# A minibinder for a carboxymuconolactone decarboxylase family protein

The target was a carboxymuconolactone decarboxylase family protein from Pirellulales.

Target sequence: MTAHLISKPRTSEAYCAMVVLELYLANCSIESSLRELIRLRVSQINGCANCIDMHWKDARAAGESEQRLYGLSAWQECPFYSERERMALNLAEHLTHLTDDGARESIHNQAREQFENQELDDLIWVIAAINAWNRYSIGSRKVPGDYHPGATTI

Starting binder sequence: MPFNFTKEEFQAIARFIARLIDKKYGGKEIRELVDKYVDDDSLSMKEQKRLIRRGLKKYIKKKFGGDLSKNDVFVKALLIFLQ

All the structures and outcomes here were computed predictions, and none was tested by experiment.

## The face of the first helix

Trial 1 made the mutation E9G, and predicted recognition of the target was far poorer than in the running best, our starting design. In the binder's first helix, E9 had packed against target R10, formed a salt bridge with it and hydrogen-bonded to its backbone. Glycine can supply none of those side-chain interactions and tends to loosen helices. Either may explain why the variant could not be placed reliably.

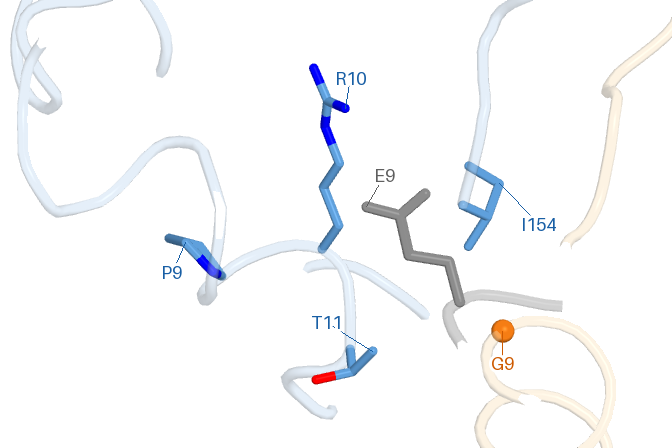
E9G near target P9, R10 and T11, with the old side chain in gray, the new one in orange and target residues in blue. Only one of the repeated predictions is pictured each time, with dashes for its possible hydrogen bonds; some don't hold up in repeat predictions, and the text doesn't count them.

Trial 2 combined P2V, F16L and I80L, a set predicted to fall far short of the running best. Binder P2 had only grazed target Y147, F16 had lain across target E13, C16, A17 and V20, and I80 had rested on target L23. No dependable binding arrangement emerged. Losing the broad aromatic ring was a plausible cause, but the three mutations could not be separated.

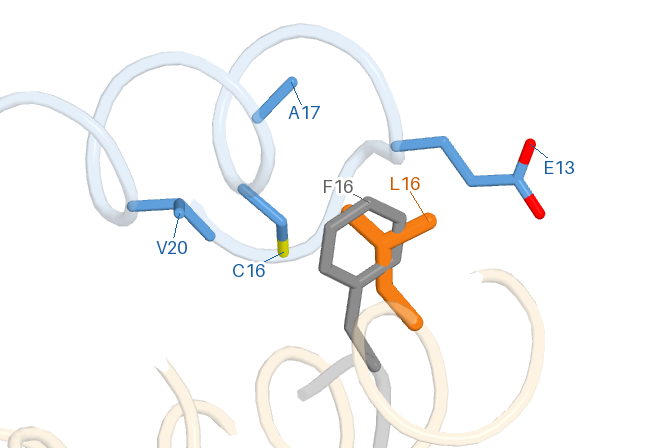
F16L beside target E13, C16, A17 and V20.

Trial 3 brought E8W, A12M and F16R, and the predicted consequence for complex formation was a large loss. Binder E8 had packed on target P9 and T11, and A12 on T11. Both grew bulkier, while a flexible, charged chain replaced the ring at 16. Crowding or lost hydrophobic packing may have left the binder's position so uncertain.

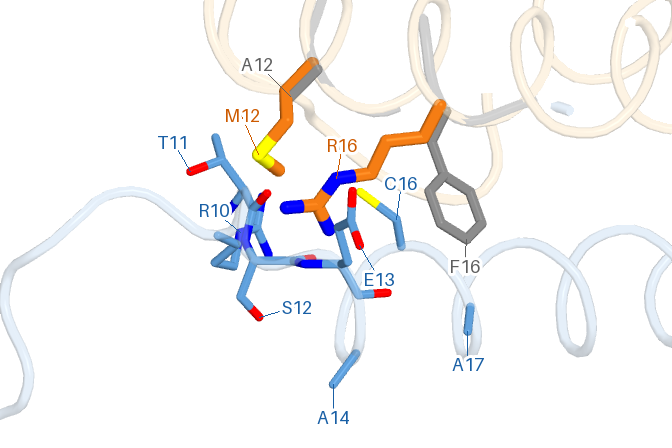
F16R and A12M near target T11, E13, C16 and A17, with the variant laid onto the earlier design's pose.

## The helices facing target C16 through L23

Given F81L in trial 4, the binder was expected to bind the target better. In the fourth helix, F81 had packed on target L23, which the smaller leucine only brushed. Elsewhere, binder N4 and E9 lost their hydrogen bonds involving target R10. These losses did not explain the gain, though a smaller side chain may have let the helix sit more comfortably. We carried F81L forward.

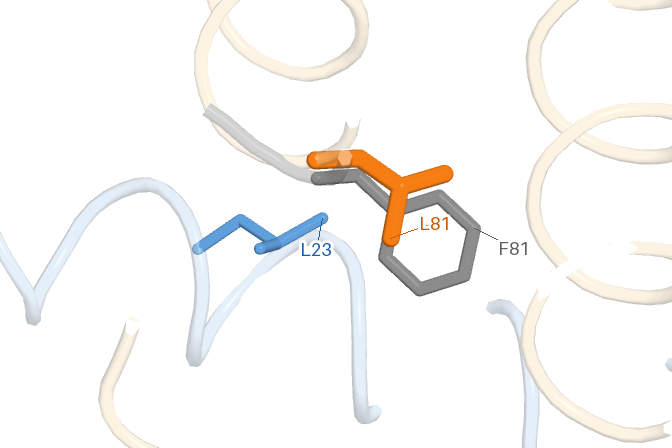
F81L next to target L23.

In trial 5, modeling suggested that with E9D, I13V and F16Y the binder gained affinity. Binder D9 kept the salt bridge to target R10 and packed on R10 and Y15. V13 touched target C16 as well as V19, and Y16 covered the same patch as the phenylalanine. The binder also shifted: its M1 now met target V19, W133 and I154, while its F3 left target E22. No single mutation could take the credit, and all three joined the running best.

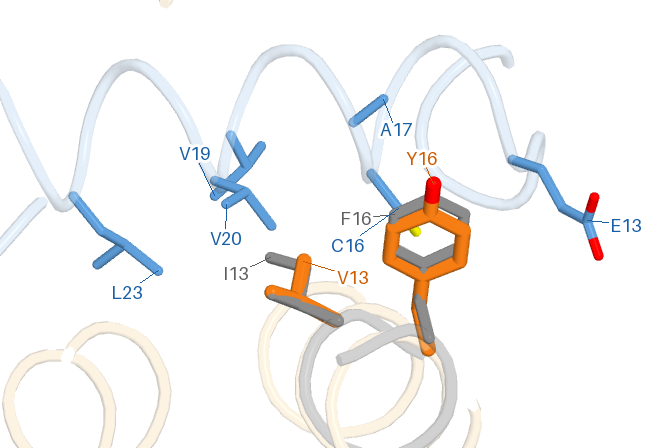
F16Y and I13V near target E13, C16, A17, V19 and V20.

## The N-terminal loop and the helical contacts

In the N4T variant of trial 6, predicted recognition was about equal to that of the running best. Binder N4 had hydrogen-bonded to the backbone of target D146 and H148 and packed on Y147 and A151. Threonine kept only the A151 contact, while binder D9 gained a hydrogen bond to target T11. The asparagine's bonds therefore seemed dispensable, or were compensated. We kept N4.

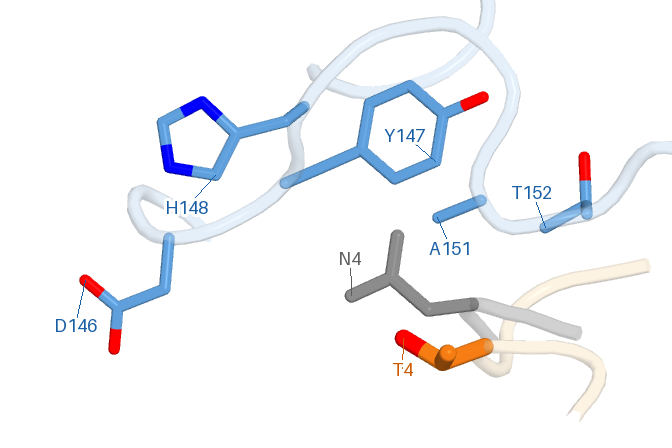
N4T beside target D146, Y147, H148 and A151.

Trial 7 joined F3L, Y16F and I17F, and the modeled variant greatly underperformed the running best, with no trustworthy placement. Binder F3 had packed on target P9, Y136 and K142, Y16 on its usual patch, and I17 on target V20. Phenylalanine had been accommodated at 16 earlier, so crowding from the new ring at 17 was one possibility, although no variant tested it alone.

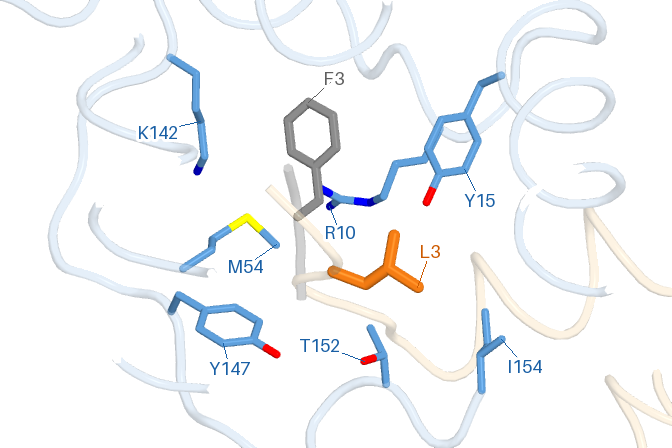
F3L near target Y15, M54, K142 and Y147, with the variant laid onto the earlier design's pose.

Trial 8 introduced A77S, which made essentially no difference to predicted complex formation. Serine packed on target L23 as alanine had, although binder F3 lost touch with target P9. A small side chain apparently sufficed at this spot on the fourth helix, even with a hydroxyl attached. A77 stayed.

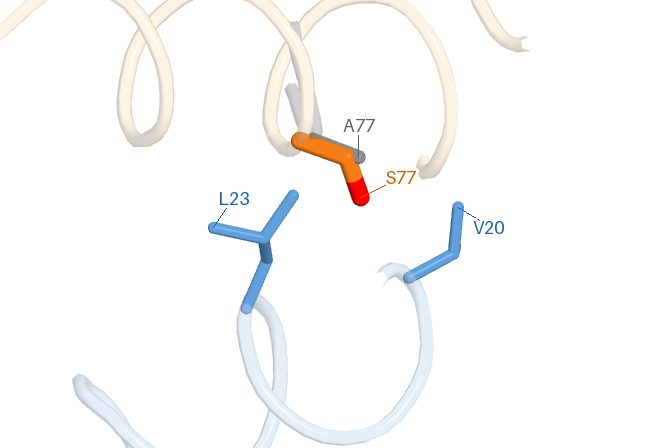
A77S near target V20 and L23.

With D9Y, V13L and Y16I in trial 9, the binder was expected to bind far worse. The mutations removed the charge that paired with target R10, enlarged the side chain against target C16 and V19, and took away the ring over target A17 and V20. Any of these might account for the failure to find a convincing complex.

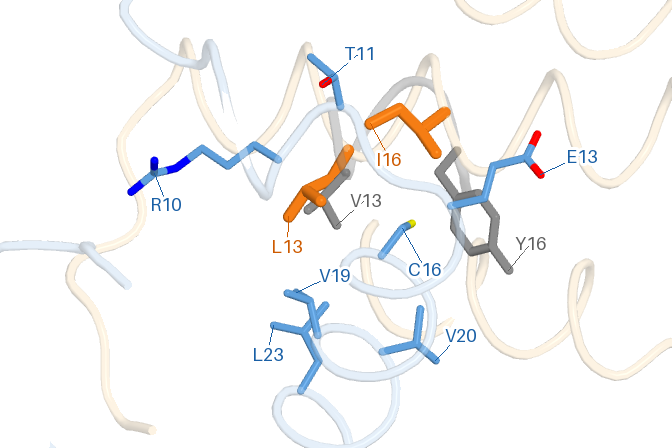
Y16I and V13L near target E13, C16, V19 and V20.

## Positions 81, 9 and 12

Trial 10 made the reversal L81F, and modeling suggested a large loss of affinity. By now binder L81 packed on target L23, and with phenylalanine the binder had no well-defined position. This agreed with trial 4 in direction, but the effect was larger. Perhaps the shift in trial 5 had left less room for a ring.

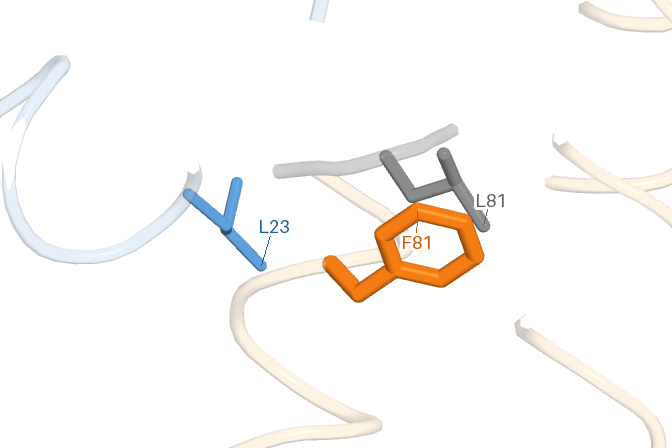
L81F beside target L23.

In trial 11, the D9L variant's predicted recognition was poorer than that of the running best. Leucine still packed on target Y15 but gave up the salt bridge and packing with target R10. The binder shifted, its F3 trading target P9 for E22, its M1 leaving target V19, and its P2 losing a backbone hydrogen bond to target N50. Together with E9G, this suggested that an acidic side chain at 9 helped hold the binder in register.

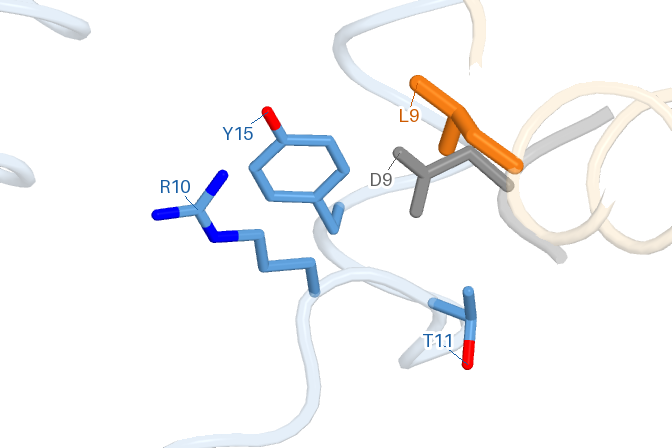
D9L near target R10, T11 and Y15.

Trial 12 tested A12I, which was predicted to stand far below the running best. Binder A12 had made only glancing contact with target R10 and C16, and with isoleucine no credible complex was found. A light contact need not mean spare room: alanine probably allowed a close approach that a branched side chain obstructed.

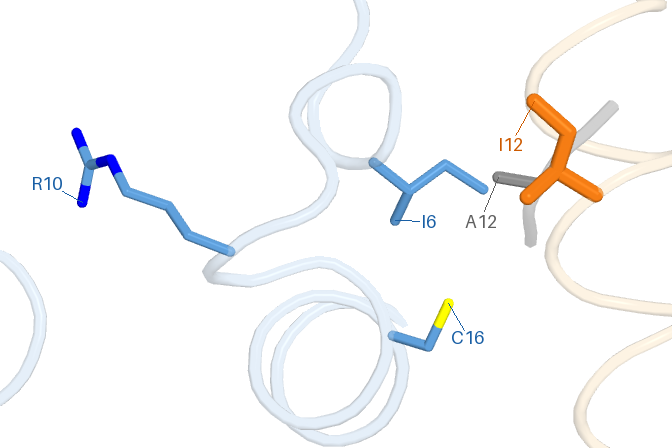
A12I near target I6, R10 and C16.

For L81V in trial 13, the computed consequence for complex formation was a large loss. Leucine had packed on target L23, whereas the valine variant could not be positioned with confidence. Valine is shorter and branches next to the backbone, which suits a helix less well. Since phenylalanine had also fared badly, the position seemed to need leucine's particular reach and shape.

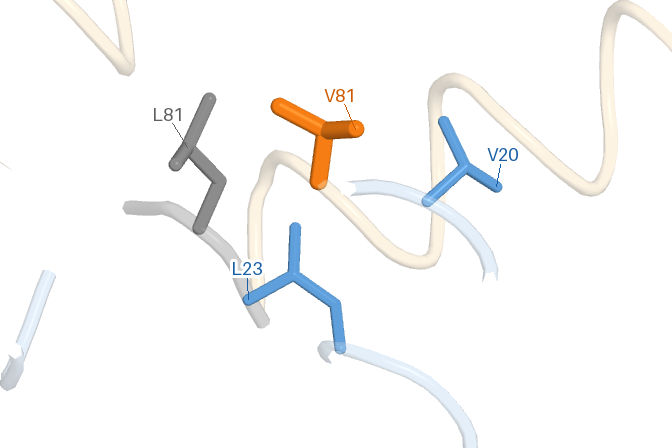
L81V near target V20 and L23.

## The loop and the first and third helices

Given F3G in trial 14, the binder was expected to bind better. Its F3 had packed on target P9, Y136 and K142, while glycine only skimmed target N50, M54 and Y147. However, binder P2 now packed on target K142, and D9 gained a hydrogen bond to target T11. Removing the ring may have freed the loop to settle against the target. F3G became part of the running best.

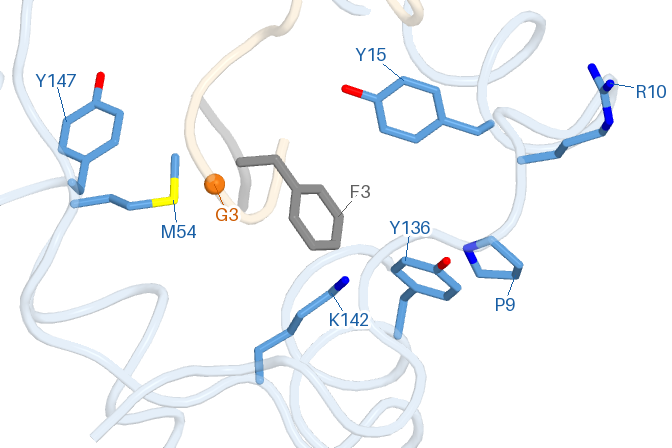
F3G among target P9, M54, Y136, K142 and Y147.

In trial 15, modeling suggested that upon Y16D the binder lost much of its affinity. The tyrosine had covered target E13, C16, A17 and V20, and without it the placement became unreliable. Aspartate is too short to cover that largely nonpolar patch, and its charge may also have been repelled by target E13.

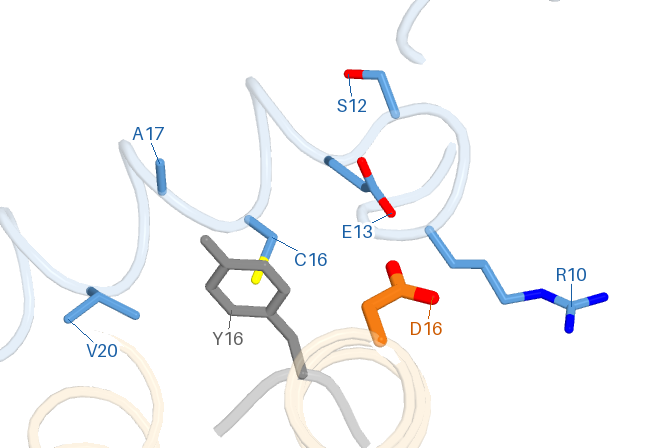
Y16D beside target E13, C16, A17 and V20.

In the Q48D variant of trial 16, predicted recognition roughly equaled that of the running best. Neither residue at this position in the binder's third helix made lasting contact with the target, which probably explained why the added charge mattered so little. We retained Q48.

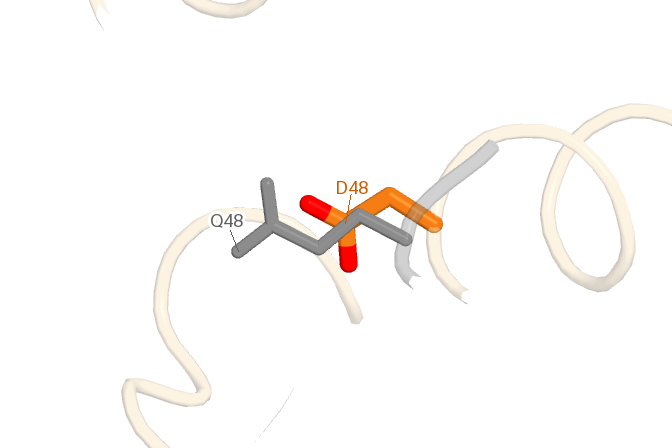
Q48D, with no target residue close enough to be drawn.

Trial 17 tried Y16Q, and its predicted standing was far beneath the running best. Again, nothing dependable replaced the ring's packing from target E13 to V20. Glutamine is neutral, so charge repulsion could not be the whole story at this position. The loss of a broad, flat surface fit both this result and Y16D.

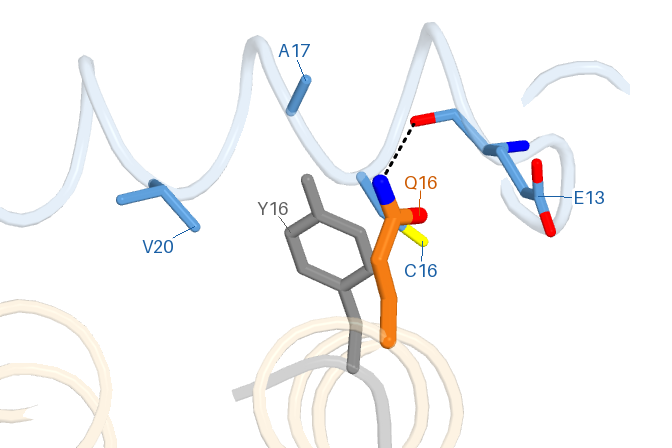
Y16Q beside target E13, C16, A17 and V20.

## The two ends of the binder

Trial 18 introduced F5Y, with a large loss in predicted complex formation. Binder F5 had packed on target Y15, V19 and T152. Tyrosine kept V19, left Y15, reached target I154 and made a backbone-to-backbone hydrogen bond with T152. Meanwhile, binder P2 lost its packing on target Y136 and K142, and N4 its hydrogen bond to the backbone of target D146. Accommodating the hydroxyl seemed to have pulled the neighboring loop out of place.

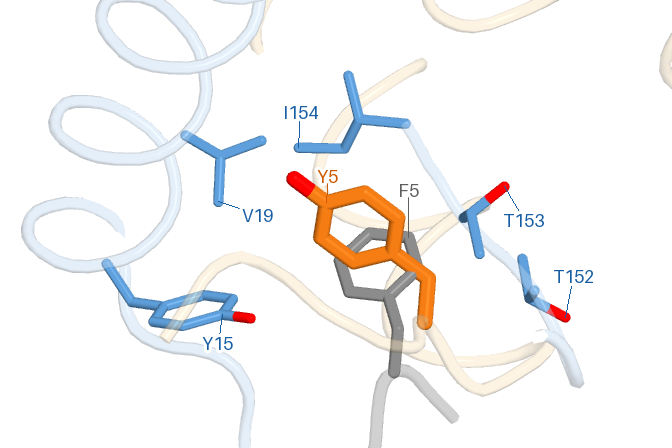
F5Y among target Y15, V19, T152 and I154.

With Q83N in trial 19, the binder was expected to bind about as well as before. Its terminal glutamine had scarcely reached target T153, and the shorter asparagine made no persistent contact. There was apparently little to lose, and Q83 stayed.

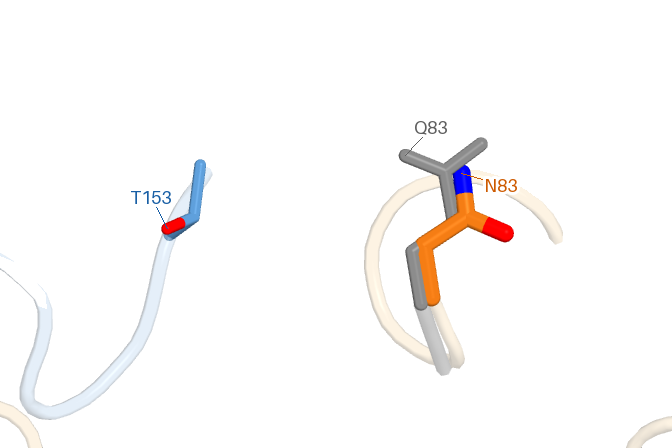
Q83N near target T153.

## The whole interface

The best design overall came from trial 14 and carried F3G, E9D, I13V, F16Y and F81L. It was predicted to bind far better than the starting design, with a confidently modeled interface.

Final binder sequence: MPGNFTKEDFQAVARYIARLIDKKYGGKEIRELVDKYVDDDSLSMKEQKRLIRRGLKKYIKKKFGGDLSKNDVFVKALLILLQ

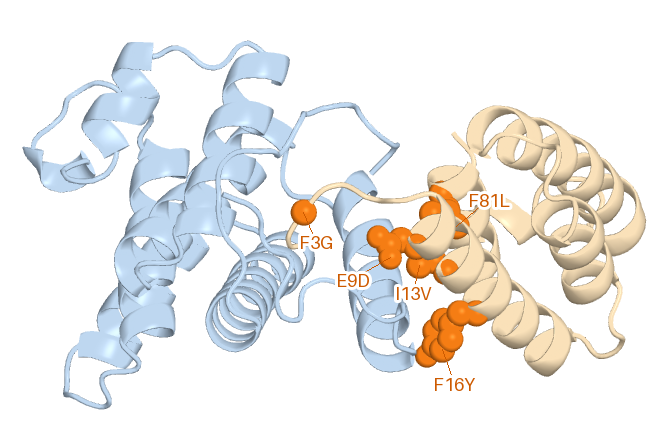
The whole final complex, with the target in pale blue, the binder in pale orange and the side chains that differ from the start as orange spheres.

So what did this target want? Along its helix from E13 to L23, the predictions favored a fitted, mostly hydrophobic surface. Binder position 16 called for an aromatic ring over target E13, C16, A17 and V20, supported by V13 on target C16 and V19, and I17 on target V20. Tyrosine's advantage over phenylalanine was never isolated. Around target L23, the predictions favored leucine at binder position 81, whose backbone also hydrogen-bonded to target T153. Beside it sat I80 and a small residue at 77, either alanine or serine.

They also favored an acidic residue at binder position 9. In the final model, D9 formed its salt bridge with target K8, where earlier designs had used R10, and it also hydrogen-bonded to target T11 and packed on Y15. Alanine at 12 fit close against target T11.

In the binder's N-terminal loop, the predictions favored glycine at 3 and phenylalanine at 5, the latter against target Y15, V19 and T152. This accompanied packing of binder M1 on target W133 and I154, and of binder P2 on target Y15, W133, Y136 and K142. Positions 4, 48 and 83 tolerated the polar replacements tried.

The changes to avoid, by these predictions, were aspartate or glutamine at 16, glycine or leucine at 9, isoleucine at 12, tyrosine at 5, and phenylalanine or valine at 81. Above all, they favored side chains that fit the available space: at positions 3 and 81, giving up a large ring improved predicted binding.